# Residue replacements in a minibinder for a Marinimicrobia cupin

The target is the cupin type-2 domain-containing protein from a Marinimicrobia bacterium.

Target sequence: MPGYKKTNLDLENPPNWLTFLKDKIGLSAMGLTVTRLPAGKGYTFMHQHKEQEEVYMVINGNGIIHIDGEDIPISKGDFINVYPQSKRALKADEDSDLIFICAGAIKSNKYSNKQSSRALIDDGIPDFDNLPPWYRGSEKIMELNKRLKNERKEKKKK

Starting binder sequence: EEDEEELSEAAQEYLESLENMAEESKKSSDDDEWSVEVLQFFQMFLADYGNDSLWKRLIRLLR

Predicted starting complex, target first:
């Protein structure tokens, strides 16, 4: 078995939306994703993490990361570390796609080989009740988030 | 005027991406917890293209 696993993504023109790298290159100790938000698209809810610390690395384009009530402009070359408890959401500017890599790991490095590790899968905690600023006042988005909140509650009642 | 029976090419590509995300999320988890990152992209799709039928379809993908 080789000591590595390699893949290639065209970071100049990656697939739209979310691409997981965990299985593509066999990550065992960290999470890694590539995201392309088309111009004007933004997250519909904010989230935080129980333990997972994440760094966002902007590869191309312009946008905003909203962190704990603050709008922070981001552009190519920015590196933003977000501690687990901070609620964040991202949006591409109206006139550019936003391409970024997100890497995540837990502070203790306790990832288990036998489990899909909750820190690597998603220890995220969504905030469906408070919209990101680009959707402030949107009844449509609030209703979509309510529906998802209720579905998530029902799933947890296994 | 918009005929909601047919999705644009961009929306169809997005829907295919969501299907792939759901499948990969299930492969990497022993429990049934939904990935917050995947949920973001499902909700963004529904914000632009969604209706009750698509919502039900997408929720089934997550299960």
């Amino acid at each position: 078995m080789p000591g590595y696993k390699k893949t290639n993504l065209d970071l100049e023109n990656p697939p739209n939306w979310l691409t997981f790298l965990k299985d593509k290159i066999g990550l065992s100790a960290m999470g890694l994703t590539v995201t392309r938000l088309p111009a004007g698209k933004g997250y519909t809810f904010m989230h935080q993490h129980k333990e997972q610390e994440e760094v966002y690395m902007v590869i191309n384009g312009n946008g905003i990361i909203h962190i704990d009530g603050e709008d922070i402009p981001i552009s190519k070359g920015d590196f933003i570390n977000v501690y687990p408890q901070s609620k964040r959401a991202l949006k591409a500017d109206e006139d550019s796609d936003l391409i970024f890599i997100c890497a995540g790991a837990i502070k203790s490095n306790k990832y288990s080989n036998k489990q899909s590790s909750r820190a690597l899968i998603d220890d995220g905690i969504p905030d469906f009740d408070n919209l990101p600023p680009w959707y402030r006042g949107s009844e449509k988005i609030m209703e979509l988030n309510k529906r998802l909140k209720n579905e998530r509650k029902e799933k947890k009642k296994k | 005027e918009e005929d909601e029976e047919e999705l644009s090419e961009a929306a169809q590509e997005y829907l295919e991406s969501l299907e792939n995300m759901a499948e990969e999320s299930k492969k990497s988890s022993d429990d049934d917890e939904w990935s917050v990152e995947v949920l973001q992209f499902f909700q963004m799709f529904l914000a632009d293209y969604g209706n009750d039928s698509l919502w039900k379809r997408l929720i089934r993908l997550l299960r």

Every structure and binding effect described here is computed rather than measured.

## Round 1: Q43M and W55F

Mutant: Q43M with W55F; predicted classification: affinity-reducing. In binder helix 3, Gln43 hydrogen-bonds to the target's Asn145 and the backbone of its Leu144. Methionine keeps the surrounding packing but gives up these bonds. In helix 4, Phe55 retains tryptophan's contact with target Arg147 and adds Glu151. The lost bonds may contribute, but neither replacement is tested alone. The starting design remains the reference, the best design so far.

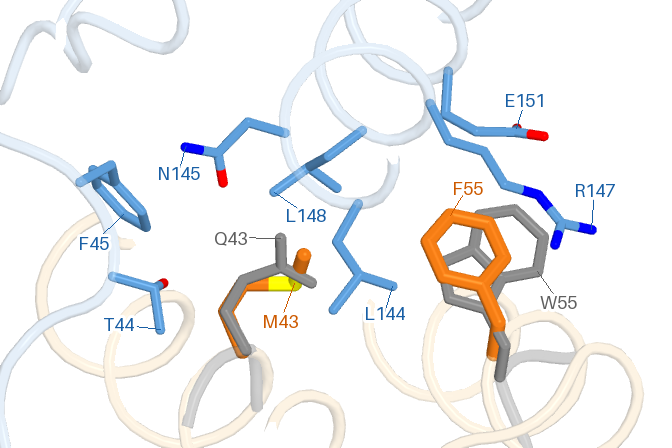
Q43M and W55F near target Leu144, Asn145 and Arg147, with old side chains gray, new ones orange and target residues blue. These views use one predicted model apiece and draw its polar contacts as dashes; the text goes by what most predictions agree on, which may be fewer bonds.

## Round 2: Y14I and R63N

For Y14I with R63N, the predicted effect on binding is essentially null. Ile14 in helix 2 rests against target Trp17, as tyrosine does. At the binder's C-terminus, Asn63 forfeits a salt bridge to target Glu151, suggesting that this ion pair is dispensable. Neither replacement is kept.

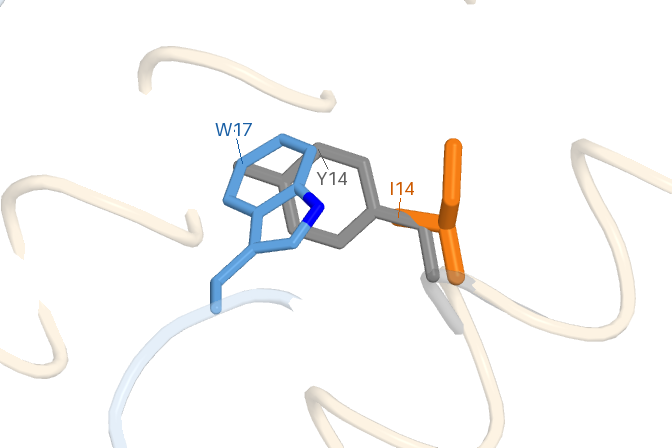
Y14I beside target Trp17.

## Round 3: Y14E and V36L

Y14E with V36L versus the reference: predicted to be far weaker. The variant cannot be placed reliably and is dropped. In the reference, Val36 of helix 3 nestles among target Phe45, His47, Gly124 and Pro126. Leucine may be too long for that space, while a charged Glu14 may be a poor neighbour for target Trp17.

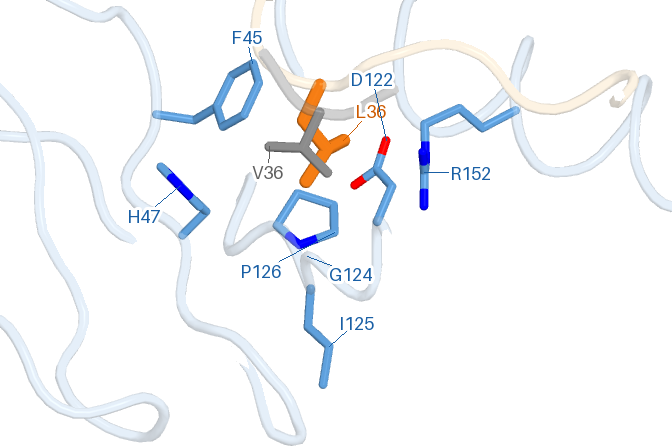
V36L among target Phe45, His47, Gly124 and Pro126.

## Round 4: S28T and F41I

S28T and F41I, applied together, yield a binder predicted to match the reference. Thr28 in helix 2 gains packing against target Ile121. In helix 3, Ile41 still meets target Trp17 but lacks the phenyl ring's reach to Leu18, Thr35 and Leu37. Gain and loss may offset each other, and the reference stands.

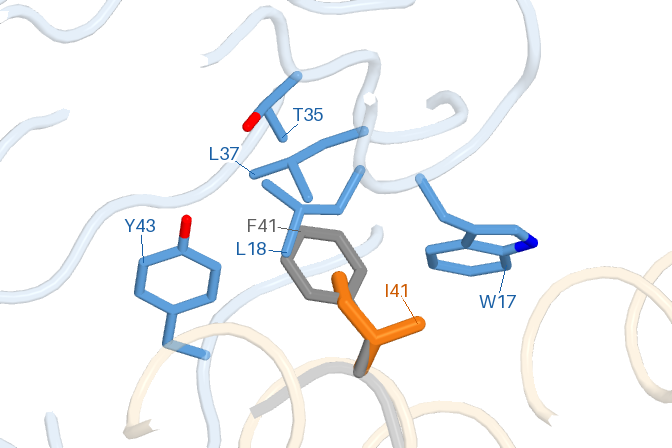
F41I facing target Trp17, Leu18, Thr35 and Leu37.

## Round 5: M44Y and D48N

The affinity of the variant carrying M44Y and D48N is estimated to be lower than that of the reference. Its placement is uncertain, leaving only the old helix 3 contacts as a guide. Met44 lies against target Trp17, Leu37, Gly42 and Tyr43, where a rigid ring may not fit. Neutral Asn48 cannot reproduce aspartate's salt bridge to target Lys41. Both are discarded.

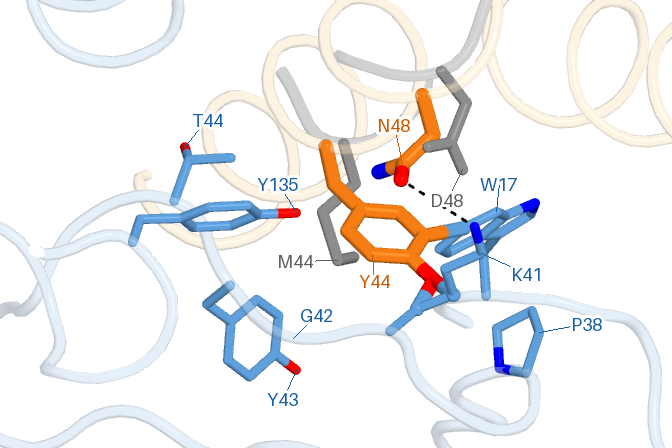
M44Y and D48N near target Trp17, Lys41, Gly42 and Tyr43.

## Round 6: L39F and M44Q

When you put L39F and M44Q into the binder, predicted affinity falls sharply. No dependable bound structure emerges, and the pair is dropped. Leu39 in helix 3 touches target Phe45 and Leu148, which phenylalanine could crowd. Gln44 would bring a polar amide into largely nonpolar surroundings.

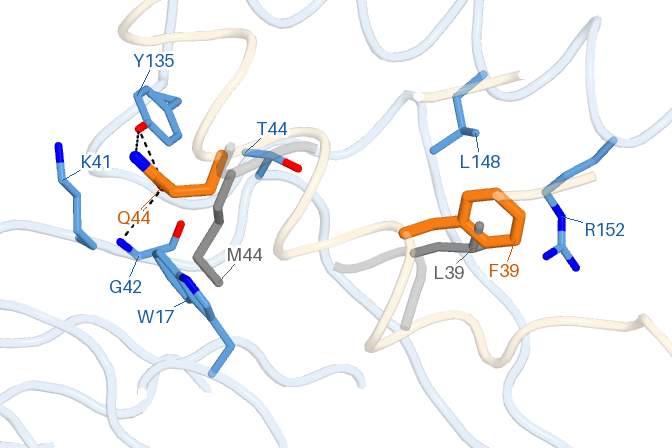
L39F and M44Q with target Trp17, Gly42, Leu148 and Arg152.

## Round 7: D30T and Q43K

Mutant: D30T with Q43K; predicted classification: strongly affinity-reducing. The variant's contacts are unresolved. Binder loop residue Asp30 only grazes target Ser116, whereas Gln43 is surrounded by target Thr44, Phe45, Leu144 and Leu148. Burying a lysine charge there is a plausible cost, though D30T cannot be excluded. Neither is retained.

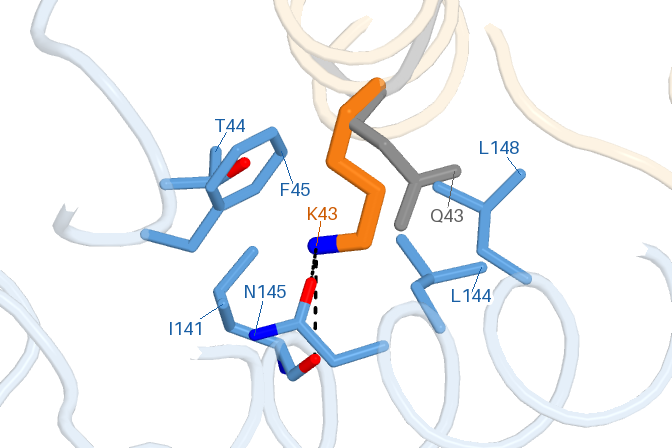
Q43K among target Thr44, Phe45, Leu144, Asn145 and Leu148.

## Round 8: Q40M and M44Q

For Q40M with M44Q, the computed effect on binding is unfavorable. The modelled complex is too uncertain to interpret. In the reference, Gln40 of helix 3 hydrogen-bonds to the target backbone at Thr44 and Phe45, a role methionine cannot fill. M44Q also appears in the weaker variant of round 6, so either replacement could be responsible. The reference is unchanged.

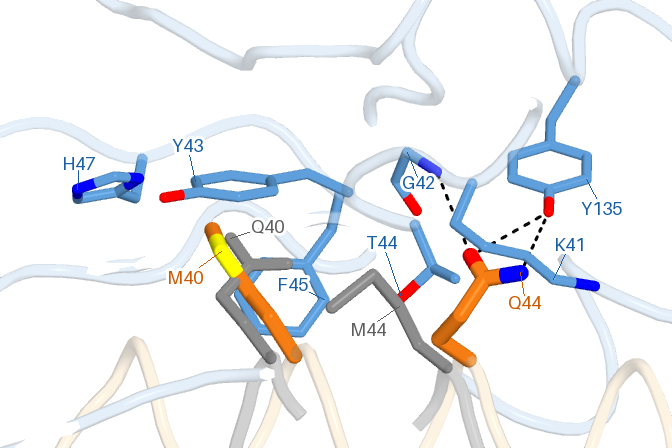
Q40M and M44Q beside target Tyr43, Thr44 and Phe45.

## Round 9: D32F and E37Q

D32F with E37Q versus the reference: equivalent in predicted affinity. Phe32, in a binder loop, leans on target Lys155. Gln37 in helix 3 removes a negative charge near target Glu54 and Asp122. Both look helpful, but binder Met21 and Met44 lose contact with target Trp17, perhaps cancelling any benefit. The pair is set aside.

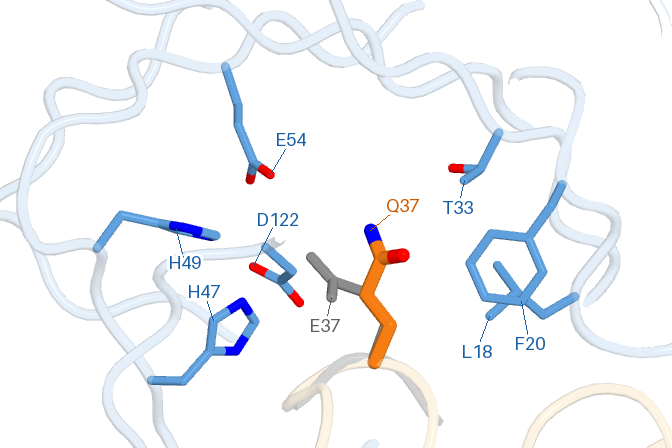
E37Q near target His47, Glu54 and Asp122.

## Round 10: D31A and I59L

D31A and I59L yield a binder expected to hold the target about as tightly as the reference. Loop residue Ala31 gains a backbone hydrogen bond to target Lys155, with no evident net benefit. In helix 4, Leu59 meets target Glu151 just as its isomer does. Neither is carried forward.

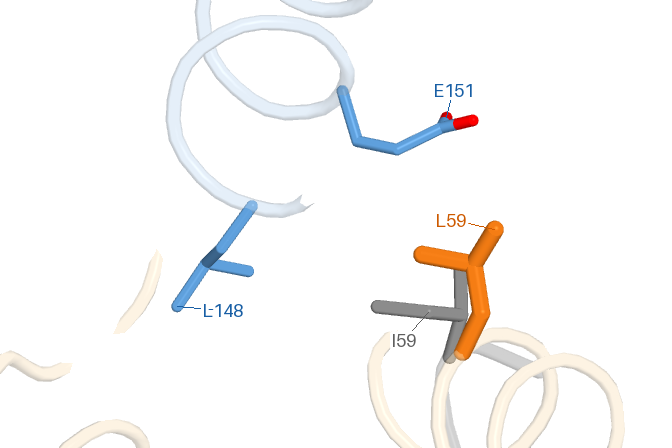
I59L beside target Leu148 and Glu151.

## Round 11: S25Y and Q43M

With S25Y and Q43M, affinity is estimated to be higher than that of the reference. Ser25 in helix 2 has no lasting target contact, but the larger tyrosine reaches target Phe20, bringing aromatic surfaces together. Met43 again sacrifices glutamine's hydrogen bonds while lying against target Thr44, Leu144 and Leu148. Since Q43M also occurs in the weaker variant of round 1, Tyr25 is the likelier source of the gain, although it is not tested alone. Both enter the new reference.

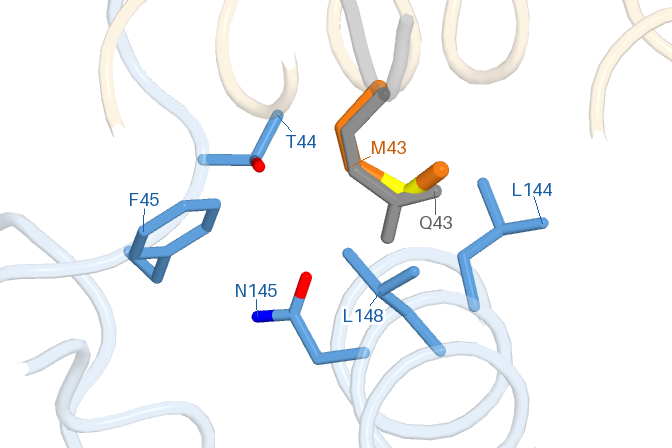
Q43M among target Thr44, Leu144, Asn145 and Leu148.

## Round 12: V36T and L39M

When you put V36T and L39M into the binder, predicted affinity rises. Threonine, shaped much like valine, keeps the contacts with target Phe45, His47 and Gly124, touches Pro126 and adds a hydrogen bond to the Gly124 backbone. Flexible Met39 trades target Phe45 for Phe128 while retaining Leu148 and Arg152. Binder Tyr14 also gains contacts around target Trp17. The credit cannot be divided, and this variant becomes the reference.

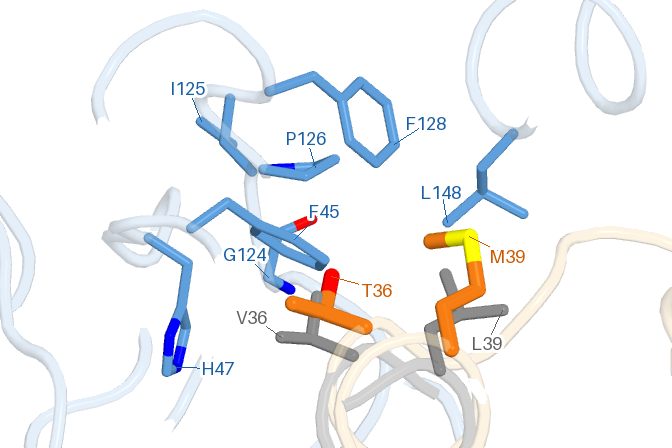
V36T and L39M with target His47, Gly124, Phe128 and Leu148.

## Round 13: L18V and A47P

Mutant: L18V with A47P; predicted classification: strongly affinity-reducing. No trustworthy binding arrangement is found. Ala47 makes a backbone hydrogen bond to target Lys140, and proline, lacking an amide hydrogen, may distort helix 3 at this point. Shortening Leu18 in helix 2 could also loosen its contact with target Trp17. Both are rejected.

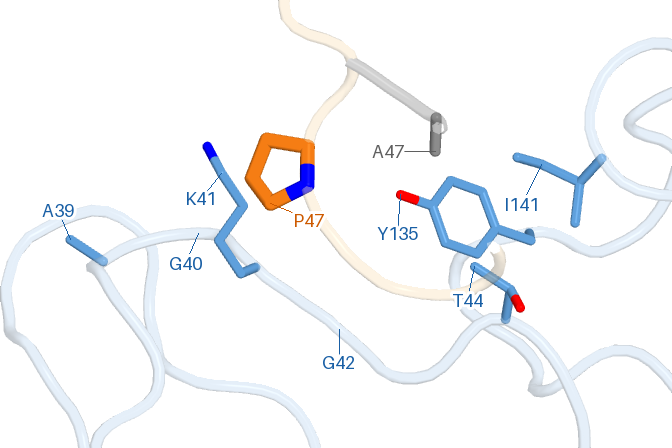
A47P, with the variant laid onto the earlier design's pose, near target Lys41, Gly42, Tyr135 and Ile141.

## Round 14: M44A and W55F

For M44A with W55F, the predicted effect on binding is favorable. Ala44 gives up methionine's packing and only brushes the target, while Phe55 preserves tryptophan's contacts with target Leu144, Arg147, Leu148 and Glu151. Nearby, binder Gln40 gains a hydrogen bond to target His47 and loses one to Thr44. Smaller side chains may let the helices settle better, but the contacts alone do not explain the gain. Both replacements join the reference.

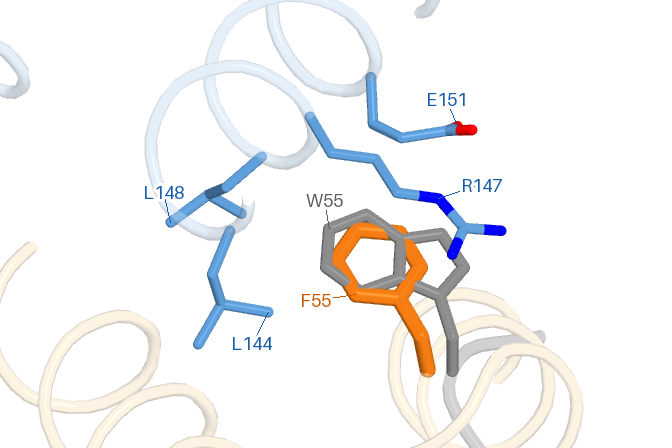
W55F against target Leu144, Arg147, Leu148 and Glu151.

## Round 15: E4V and V38I

E4V with V38I versus the reference: computed to be about equivalent. Position 4 in helix 1 makes no persistent target contact with either side chain. Ile38 in helix 3 turns a glancing contact with target Phe20 into closer packing, apparently to little effect. Neither is adopted.

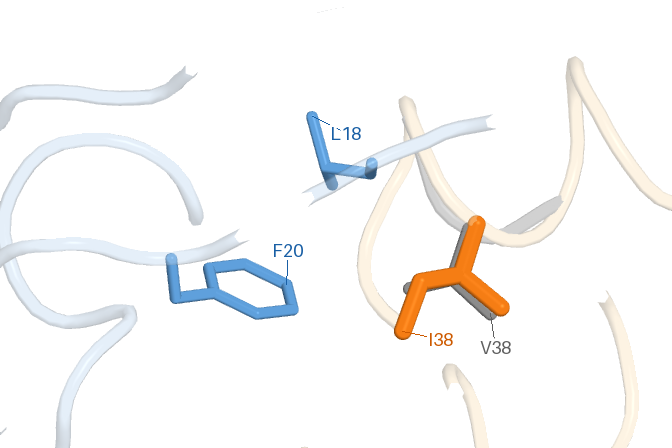
V38I beside target Leu18 and Phe20.

## Round 16: S28A and S35N

S28A and S35N, applied to the reference, yield a binder of similar predicted affinity. Ala28, like serine, only skims the target. Loop residue Asn35 meets target Phe20 and hydrogen-bonds to Asp122, but that bond may merely replace one to water. The reference stays as it is.

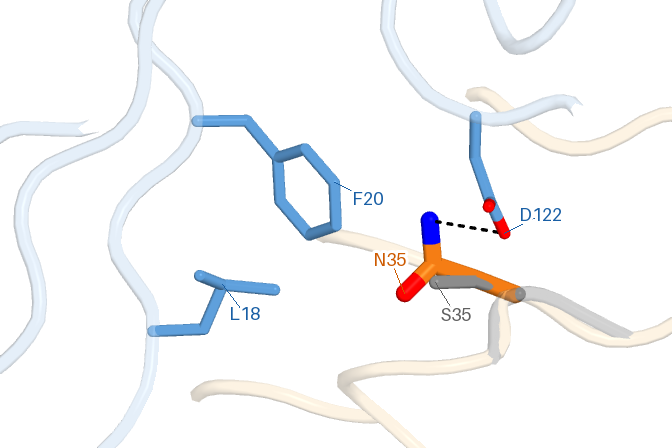
S35N near target Leu18, Phe20 and Asp122.

## The resulting design

The best design carries S25Y, V36T, L39M, Q43M, M44A and W55F, and is predicted to bind far better than the starting binder.

Final sequence: EEDEEELSEAAQEYLESLENMAEEYKKSSDDDEWSTEVMQFFMAFLADYGNDSLFKRLIRLLR

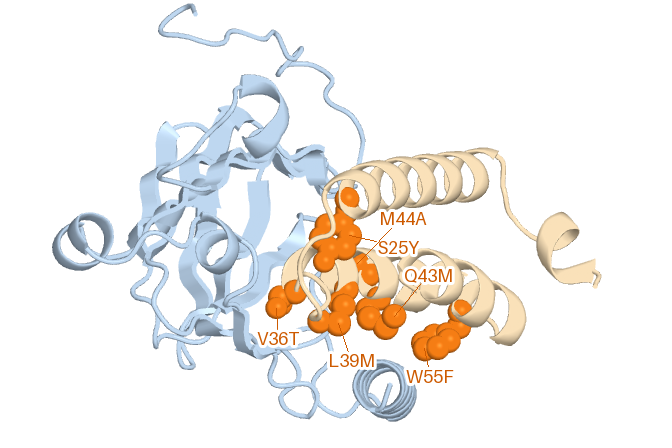
The whole final complex, with the target pale blue, the binder pale orange and side chains that differ from the start as orange spheres.

## What the predictions favor

Binder helix 3 carries the core of the interface. The predictions favor a compact hydrogen-bonding residue, threonine, at position 36, and a glutamine at 40 that engages the target backbone and His47. Flexible, nonpolar methionines suit positions 39 and 43 beside target Leu148, and position 44 can be as small as alanine. Position 41 offers a hydrophobic side chain to target Trp17, and Asp48 pairs with target Lys41.

On one flank, binder Tyr14 and Leu18 cover target Trp17, while an aromatic residue at 25 reaches target Phe20. On the other, binder Trp34 and Phe55 lie along the target helix bearing Leu148 and Glu151, and binder Glu33 and Asp52 pair with its basic residues.

The predictions disfavor variants with extra bulk at binder position 36, a ring at 39, methionine at 40, lysine at 43, tyrosine or glutamine at 44, or proline at 47. Each warning rests on paired replacements, and context matters: Q43M and W55F together lower predicted affinity in the starting binder, yet both belong to the design the predictions favor most.